Designing a minibinder against a DUF6011 domain

The target is a DUF6011 domain-containing protein from Desulfosarcina variabilis, possibly one domain of a longer chain. The binding site spans several strands and their adjoining loops, mixing hydrophobic and charged side chains.

Target sequence: MLQNPAQFIKAGKAIFTIQNVETGNRFTYKAKKADKDDVWFISVLNGPDNYSNYQYIGCLFGDDFRLTKKSKITRDAPSYKAFAWTWTRLQQNNLPFNVEIHHEGRCGRCGRRLTVPSSIETGYGEECAKIIGG

Starting binder, 68 residues: QLDEYPSPEFWDRIMAFFRRNGASPDALAKAEAARNGEMSPEEYRRFMDEIDDFFDEAKERDEAEANQ

Here is the predicted structure of the unmutated complex.
């Protein structure tokens, strides 16, 4: 489980899974940061495996999560509700222990595959970890 | 949350975003009016929809850059 999930989600090229460990419900998302803006594009995996198509949900503008006309998912979708609820709880520093957020084996900043144990623990490659941590 | 009237800091971020992305002087003036509470409810609703269009345009630009 990631130590600072909100930071990971905003790191640049995050792929992450939100799971309720009591119910087993899970969804995998990606958050891609716009090049020069305080905007992140959030999509959810729609398919039988972690490599299938992603469907666009909406964007973060700073910390504000918004759906727009290009969103492929409605506010009634379980995947929308899971992200929106989780993001709100993260901003409040109030995520319950039964909701876990995990990376999917790729660096949250650059998207490269993670191969060493320390990087798998942090969710970042060594150089990206230095940039994120300062 | 976006259910509340946004803070002045939100509008400052919107204006910066607009400037970086070539928004018209009219769009910038609307952002300032919204910051000052000078919009009718209908004007505000229309402007928020316009802001969402800007986010979608940013998404399209980001996708075009990724395909180059």
């Amino acid at each position: 489980m990631l130590q600072n999930p909100a930071q990971f989600i905003k790191a640049g090229k995050a792929i992450f899974t939100i799971q309720n460990v009591e119910t087993g419900n899970r969804f995998t998302y990606k958050a891609k940061k716009a090049d020069k803006d305080d905007v992140w594009f959030i999509s959810v995996l729609n398919g039988p495996d972690n490599y299938s198509n992603y469907q666009y949900i909406g964007c973060l503008f700073g910390d504000d999560f918004r759906l727009t006309k290009k969103s492929k998912i409605t506010r009634d979708a379980p995947s929308y509700k899971a992200f929106a609820w989780t993001w709100t709880r993260l901003q409040q520093n109030n995520l319950p222990f039964n909701v876990e957020i995990h990376h999917e084996g790729r660096c949250g900043r650059c998207g490269r595959r993670l191969t060493v144990p320390s990087s798998i623990e942090t969710g970042y490659g060594e150089e990206c970890a230095k940039i994120i941590g300062g | 949350q976006l259910d509340e009237y946004p803070s002045p800091e939100f509008w400052d971020r919107i204006m910066a975003f607009f400037r970086r992305n070539g928004a018209s002087p009219d769009a910038l003036a609307k952002a300032e009016a919204a910051r000052n509470g000078e919009m009718s409810p209908e004007e505000y609703r229309r402007f928020m929809d316009e802001i969402d269009d800007f986010f979608d345009e940013a998404k399209e630009r980001d996708e075009a850059e990724a395909n180059q």

Initially, the binder's first helix lies against the target's Phe61 and Asp37, while its third runs past the target's Phe41 and the stretch from Arg66 to Lys70. All structures and outcomes here are computed predictions, so real binding may differ. Each variant is built from the running best and compared with it.

What does L2E/I14Y/D52Q/D56E do to the starting design?

Result: It ranks far worse, with no reliable pose, and is dropped. Originally, binder Ile14 touches target Phe61, binder Asp52 forms a salt bridge with target Arg66, and binder Asp56 hydrogen-bonds to the target's Thr68–Lys70 loop. Disturbing any of these could explain the loss; binder Leu2 has no steady contact.

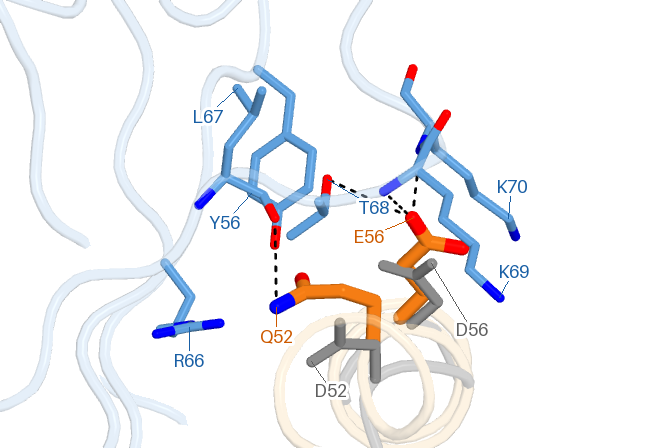
D56E and D52Q near target Arg66, Thr68, Lys69 and Lys70, with old side chains gray, new ones orange and target residues blue. Throughout, dashed lines are the polar contacts of just the one model drawn; the text counts only contacts that most of the models share.

How does I51V/F55Y/K59R fare?

Result: The prediction shows a large loss and cannot place the binder confidently, so the starting design stays. In the third helix, Ile51 has no steady contact and Lys59 rests on target Phe41 and Tyr56. Binder Phe55 nestles among target Val39, Cys59, Phe61 and Arg66, a largely nonpolar patch that may not welcome tyrosine's hydroxyl, though the changes cannot be separated.

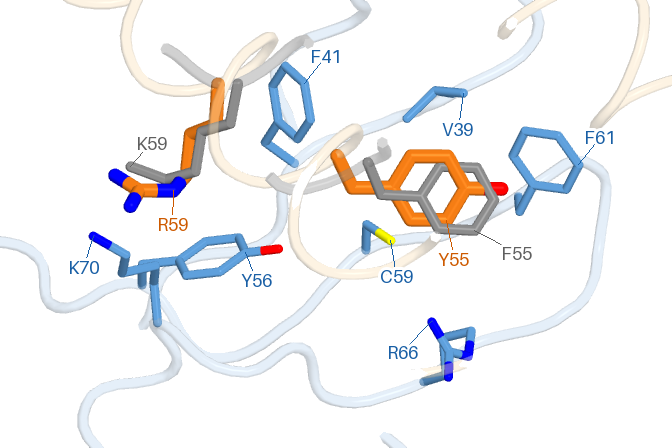
F55Y and K59R with target Val39, Phe41, Tyr56, Cys59, Phe61 and Arg66.

What happens with P6K?

Result: The modelled interface improves, making this the running best. Pro6, in the binder's opening loop, has no steady partner, whereas lysine forms a salt bridge with target Asp64. That pairing appears to outweigh the like charge of target Arg66 nearby.

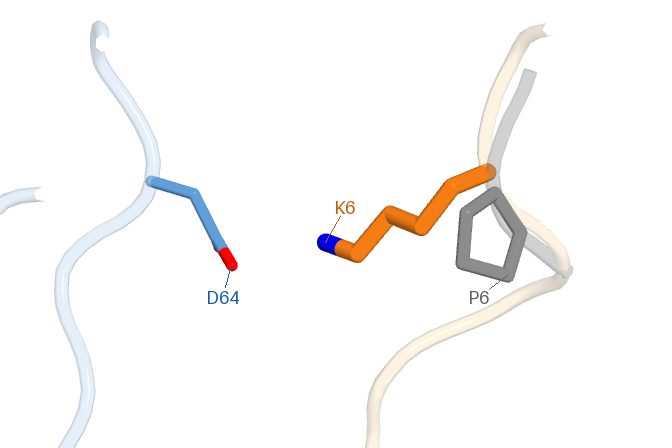
P6K beside target Asp64.

Where does Q1R/R13K/D52S/D62H rank?

Result: It comes out far behind in the prediction and is discarded. Binder Ser52 still touches target Thr68 but lacks the salt bridge to Arg66, and binder His62 touches target Lys32, Ala34 and Phe41 without the bridge to Lys32. Removing acids opposite these positive charges plausibly costs more than binder Lys13 gains by pairing with target Asp38. Binder position 1 stays clear of the target.

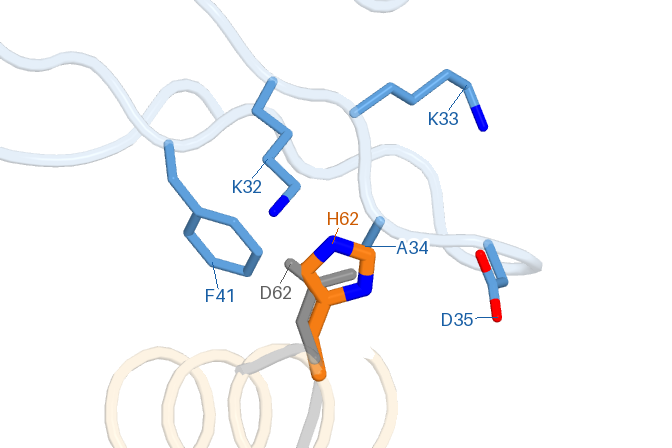
D62H near target Lys32, Ala34 and Phe41.

What follows from W11F/I14L/S40T/K59R?

Result: This is a predicted gain, and all four changes carry forward. Binder Leu14 and Arg59 keep their predecessors' partners, target Phe61 and the Phe41/Tyr56 pair respectively, while binder positions 11 and 40 make no steady contact. Elsewhere, binder Arg13 now packs against target Asp38 and Gly62, and binder Ile51 against target Arg66, though binder Glu60 loses its packing on target Lys70. The fit may have shifted subtly, but no single change can take the credit.

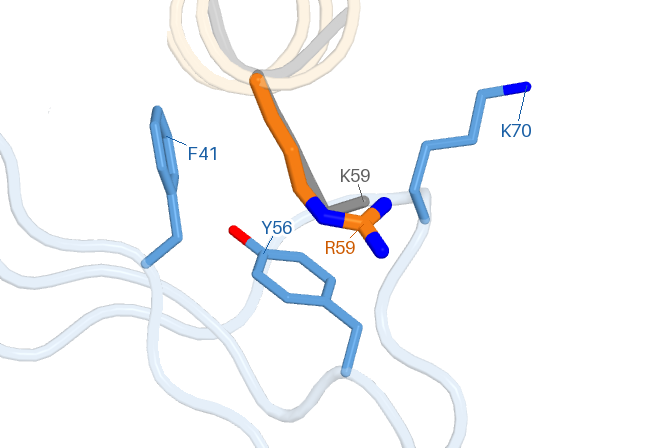
K59R with target Phe41, Tyr56 and Lys70.

How does the prediction treat R13Y/M48P/D56Q/R59K?

Result: The variant ranks far worse, yields no trustworthy pose and is set aside. Tyrosine cannot replace binder Arg13's salt bridge to target Asp38, and glutamine alters binder Asp56's reach and charge at the target's lysine-bearing loop. Proline may distort the third helix where Met48's backbone hydrogen-bonds to target Arg66. Binder position 59 merely returns to lysine.

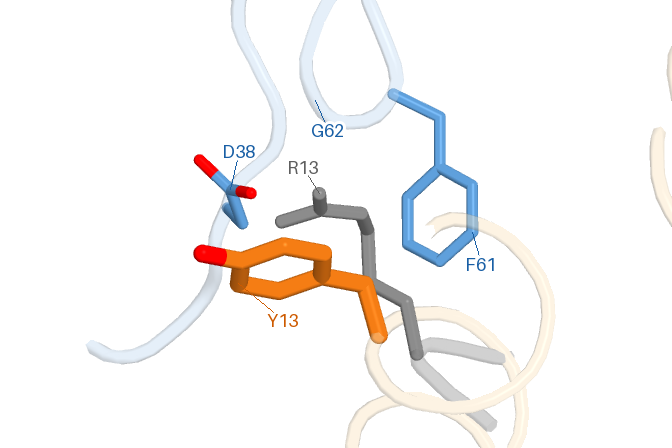
R13Y near target Asp38, Phe61 and Gly62, with the variant laid onto the earlier design's pose.

What is the effect of R20P/I51L/D52K?

Result: The modelled interface deteriorates, so the running best stands. Binder Pro20 loses arginine's bonds to target Asp37 and the Lys36 backbone. Binder Leu51 and Lys52 both lose touch with target Arg66, the lysine lying against target Thr68 and Lys69, where a positive charge seems ill suited. New salt bridges, from binder Asp49 to target Lys69 and binder Arg61 to target Asp37, apparently do not compensate.

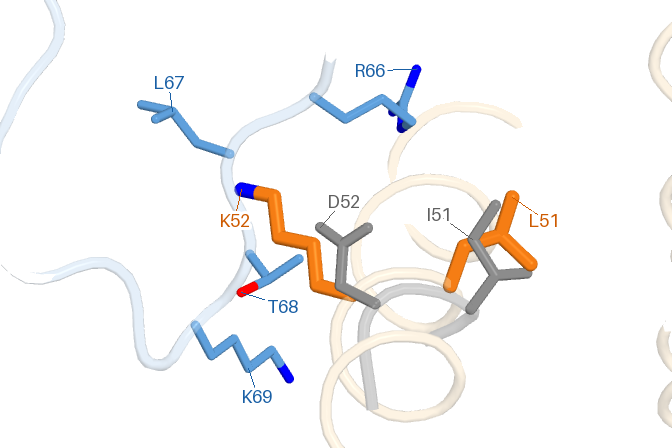
D52K and I51L near target Arg66, Thr68 and Lys69.

How does P25A/D49I/D62E compare?

Result: It comes out ahead in the prediction and becomes the running best. Binder Glu62 keeps the salt bridge to target Lys32 and trades contact with Phe41 for Ala34 and Asp35, hydrogen-bonding to the latter's backbone despite their like charges. Its extra reach may help, although the change is not isolated. Binder position 49 only grazes target Lys69 before and after, and position 25, in the second helix, has no steady contact.

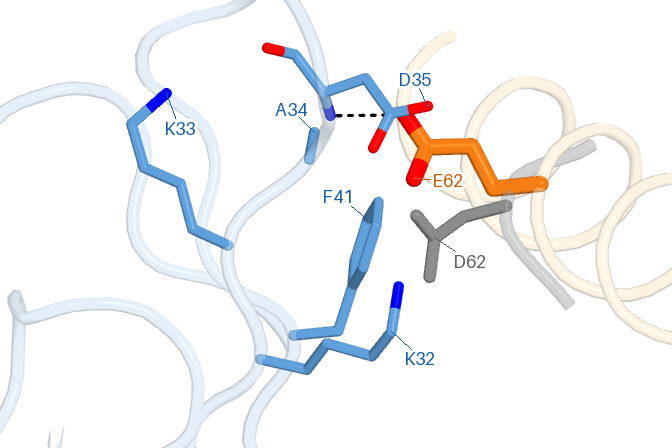
D62E with target Lys32, Ala34, Asp35 and Phe41.

What does F55M do on its own?

Result: It brings a large predicted loss and is not kept. Methionine still touches target Val39, Cys59 and Phe61, but not Arg66, which also loses its contacts with binder Met48 and Ile51. A flexible hydrophobic chain seems a poor substitute for a flat ring that may hold the arginine in place.

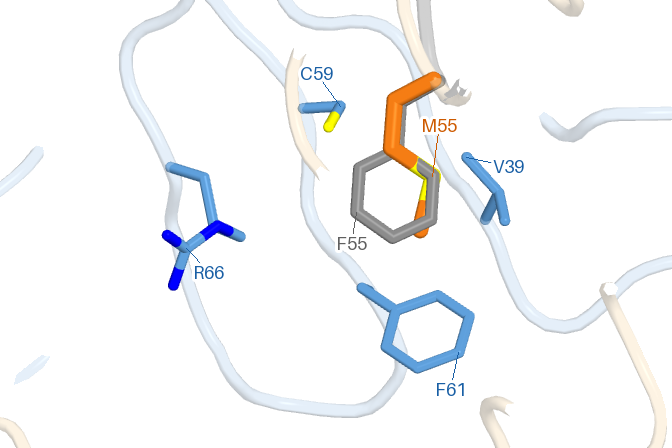
F55M among target Val39, Cys59, Phe61 and Arg66.

What comes of N21Q/D56Y/R59K?

Result: The modelled interface deteriorates sharply, and the variant is dropped. Binder Gln21 only brushes target Asp37, where asparagine makes a hydrogen bond. The tyrosine at binder position 56 packs against the target's Tyr56 and Thr68 but forfeits the hydrogen bonds to Thr68 and the Lys70 backbone. Binder Lys59 keeps its aromatic partners, so the lost polar contacts are likelier causes.

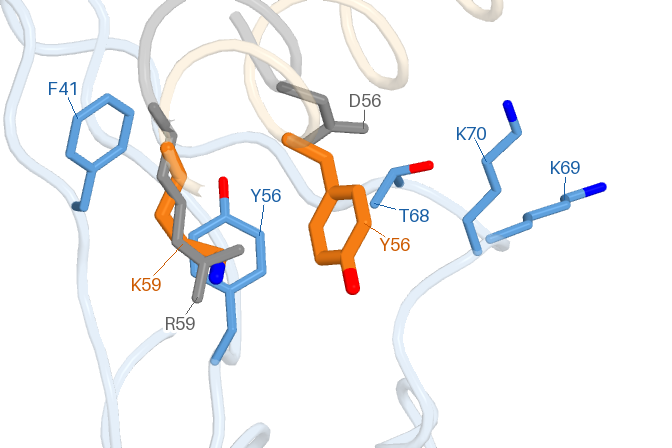
D56Y and R59K near target Phe41, Tyr56, Thr68 and Lys70.

How does K6R/R13K/M48Q perform?

Result: It ranks far worse, leaving the running best in place. Binder Arg6 preserves the salt bridge to target Asp64, and binder Gln48 still hydrogen-bonds to target Arg66. Binder Lys13, however, keeps only target Phe61, losing Asp38 and Gly62, and binder Ile51 slips off Arg66. Arginine's broader tip may suit position 13, but lysine does reach Asp38 in an earlier variant, so the cause is uncertain.

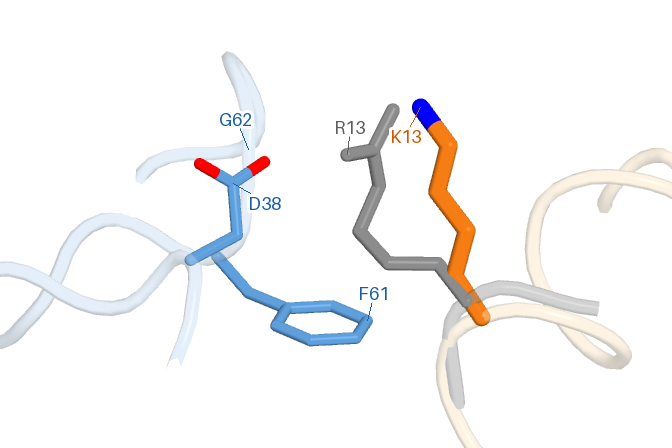
R13K with target Asp38, Phe61 and Gly62.

What happens with F17L/I51A/D56E?

Result: The predicted loss is large, no dependable pose emerges, and nothing carries forward. Smaller side chains replace binder Phe17, which covers target Asp37, Val39 and Phe61, and binder Ile51, which leans on target Arg66. Glutamate keeps binder Asp56's charge but may be too long for its hydrogen bonds to the loop. Any of these could be responsible.

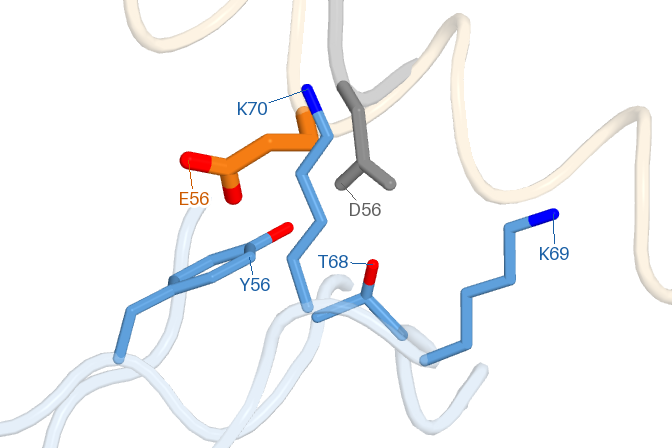
D56E near target Tyr56, Thr68, Lys69 and Lys70.

What difference does R59Y make?

Result: The prediction is about level, so arginine stays. Tyrosine packs against the same target residues, Phe41 and Tyr56, with small rearrangements along the neighbouring loop. This binder position seems to need packing surface more than positive charge.

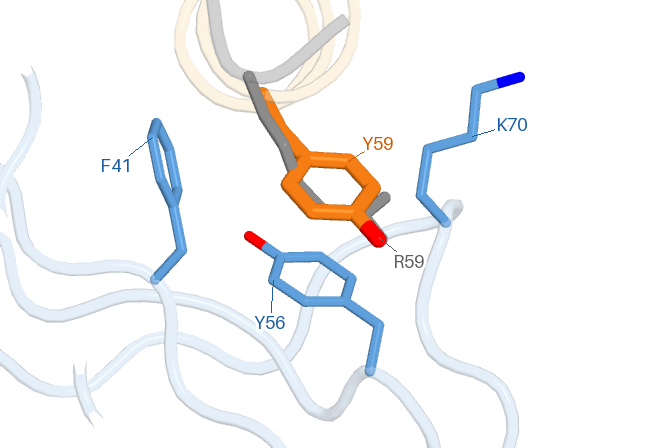
R59Y with target Phe41, Tyr56 and Lys70.

Where does L14F leave the design?

Result: It falls far behind in the prediction and is discarded. The new ring still touches target Phe61, but binder Phe10 loses target Asp64 and binder Arg13 loses target Gly62. Those modest shifts do not fully explain the drop. The ring may crowd the first helix, which would also fit the earlier loss involving tyrosine here.

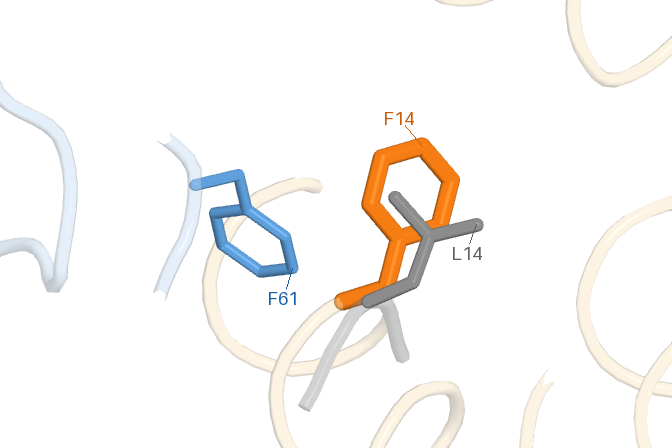
L14F against target Phe61.

How does F10W fare?

Result: It ranks about the same, and phenylalanine is retained. In the first helix, tryptophan keeps the contact with target Phe61 while giving up Asp64. There seems to be room for a larger ring here, but no benefit.

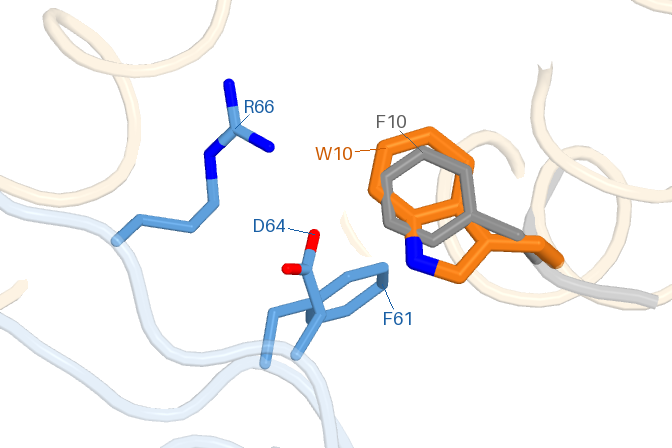
F10W near target Phe61, Asp64 and Arg66.

What is the effect of E9R/M15R/A25P?

Result: The modelled interface holds steady, and the running best is unchanged. None of these binder positions touches the target consistently, before or after, which probably explains the tolerance. Binder Glu62 and Glu65 no longer sit close to the like-charged target Asp35, without evident gain.

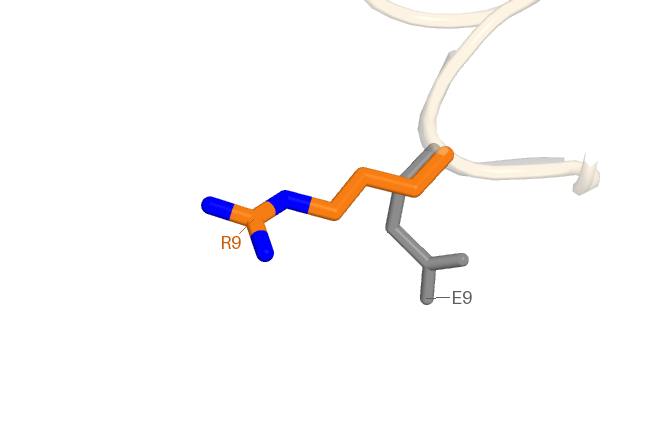
E9R, with no target residue close enough to be drawn.

The best design overall carries P6K/W11F/I14L/P25A/S40T/D49I/K59R/D62E. It ranks far better than the start, with a confidently predicted interface.

Final binder: QLDEYKSPEFFDRLMAFFRRNGASADALAKAEAARNGEMTPEEYRRFMIEIDDFFDEAREREEAEANQ

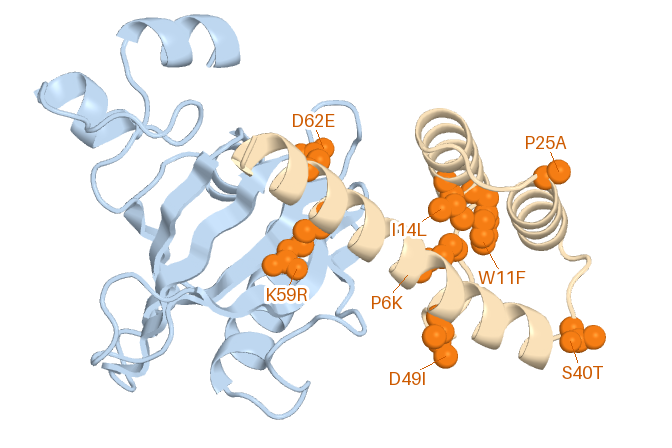
The whole final complex, with the target pale blue, the binder pale orange and side chains that differ from the start as orange spheres.

The predictions favor a hydrophobic centre on target Val39, Cys59 and Phe61, covered by binder Phe55, Phe17, an aromatic ring at position 10 and an aliphatic side chain at 14. Single changes argue most clearly against methionine at 55 and phenylalanine at 14. Binder position 59 can meet target Phe41 and Tyr56 with either arginine or tyrosine.

Around that centre, the predictions favor complementary polar groups: binder Lys6 for target Asp64, binder Arg13 for target Asp38, and binder Arg20 and Asn21 for target Asp37. Binder acids at 52, 53, 60 and 62 face target Arg66, Lys69, Lys70 and Lys32 respectively, while binder Asp56 hydrogen-bonds to the loop around target Thr68. Every variant replacing binder Arg13, Ile51, Asp52 or Asp56 ranks worse, though always alongside other changes, so these are best kept. The same caution applies to placing proline at helical contact positions.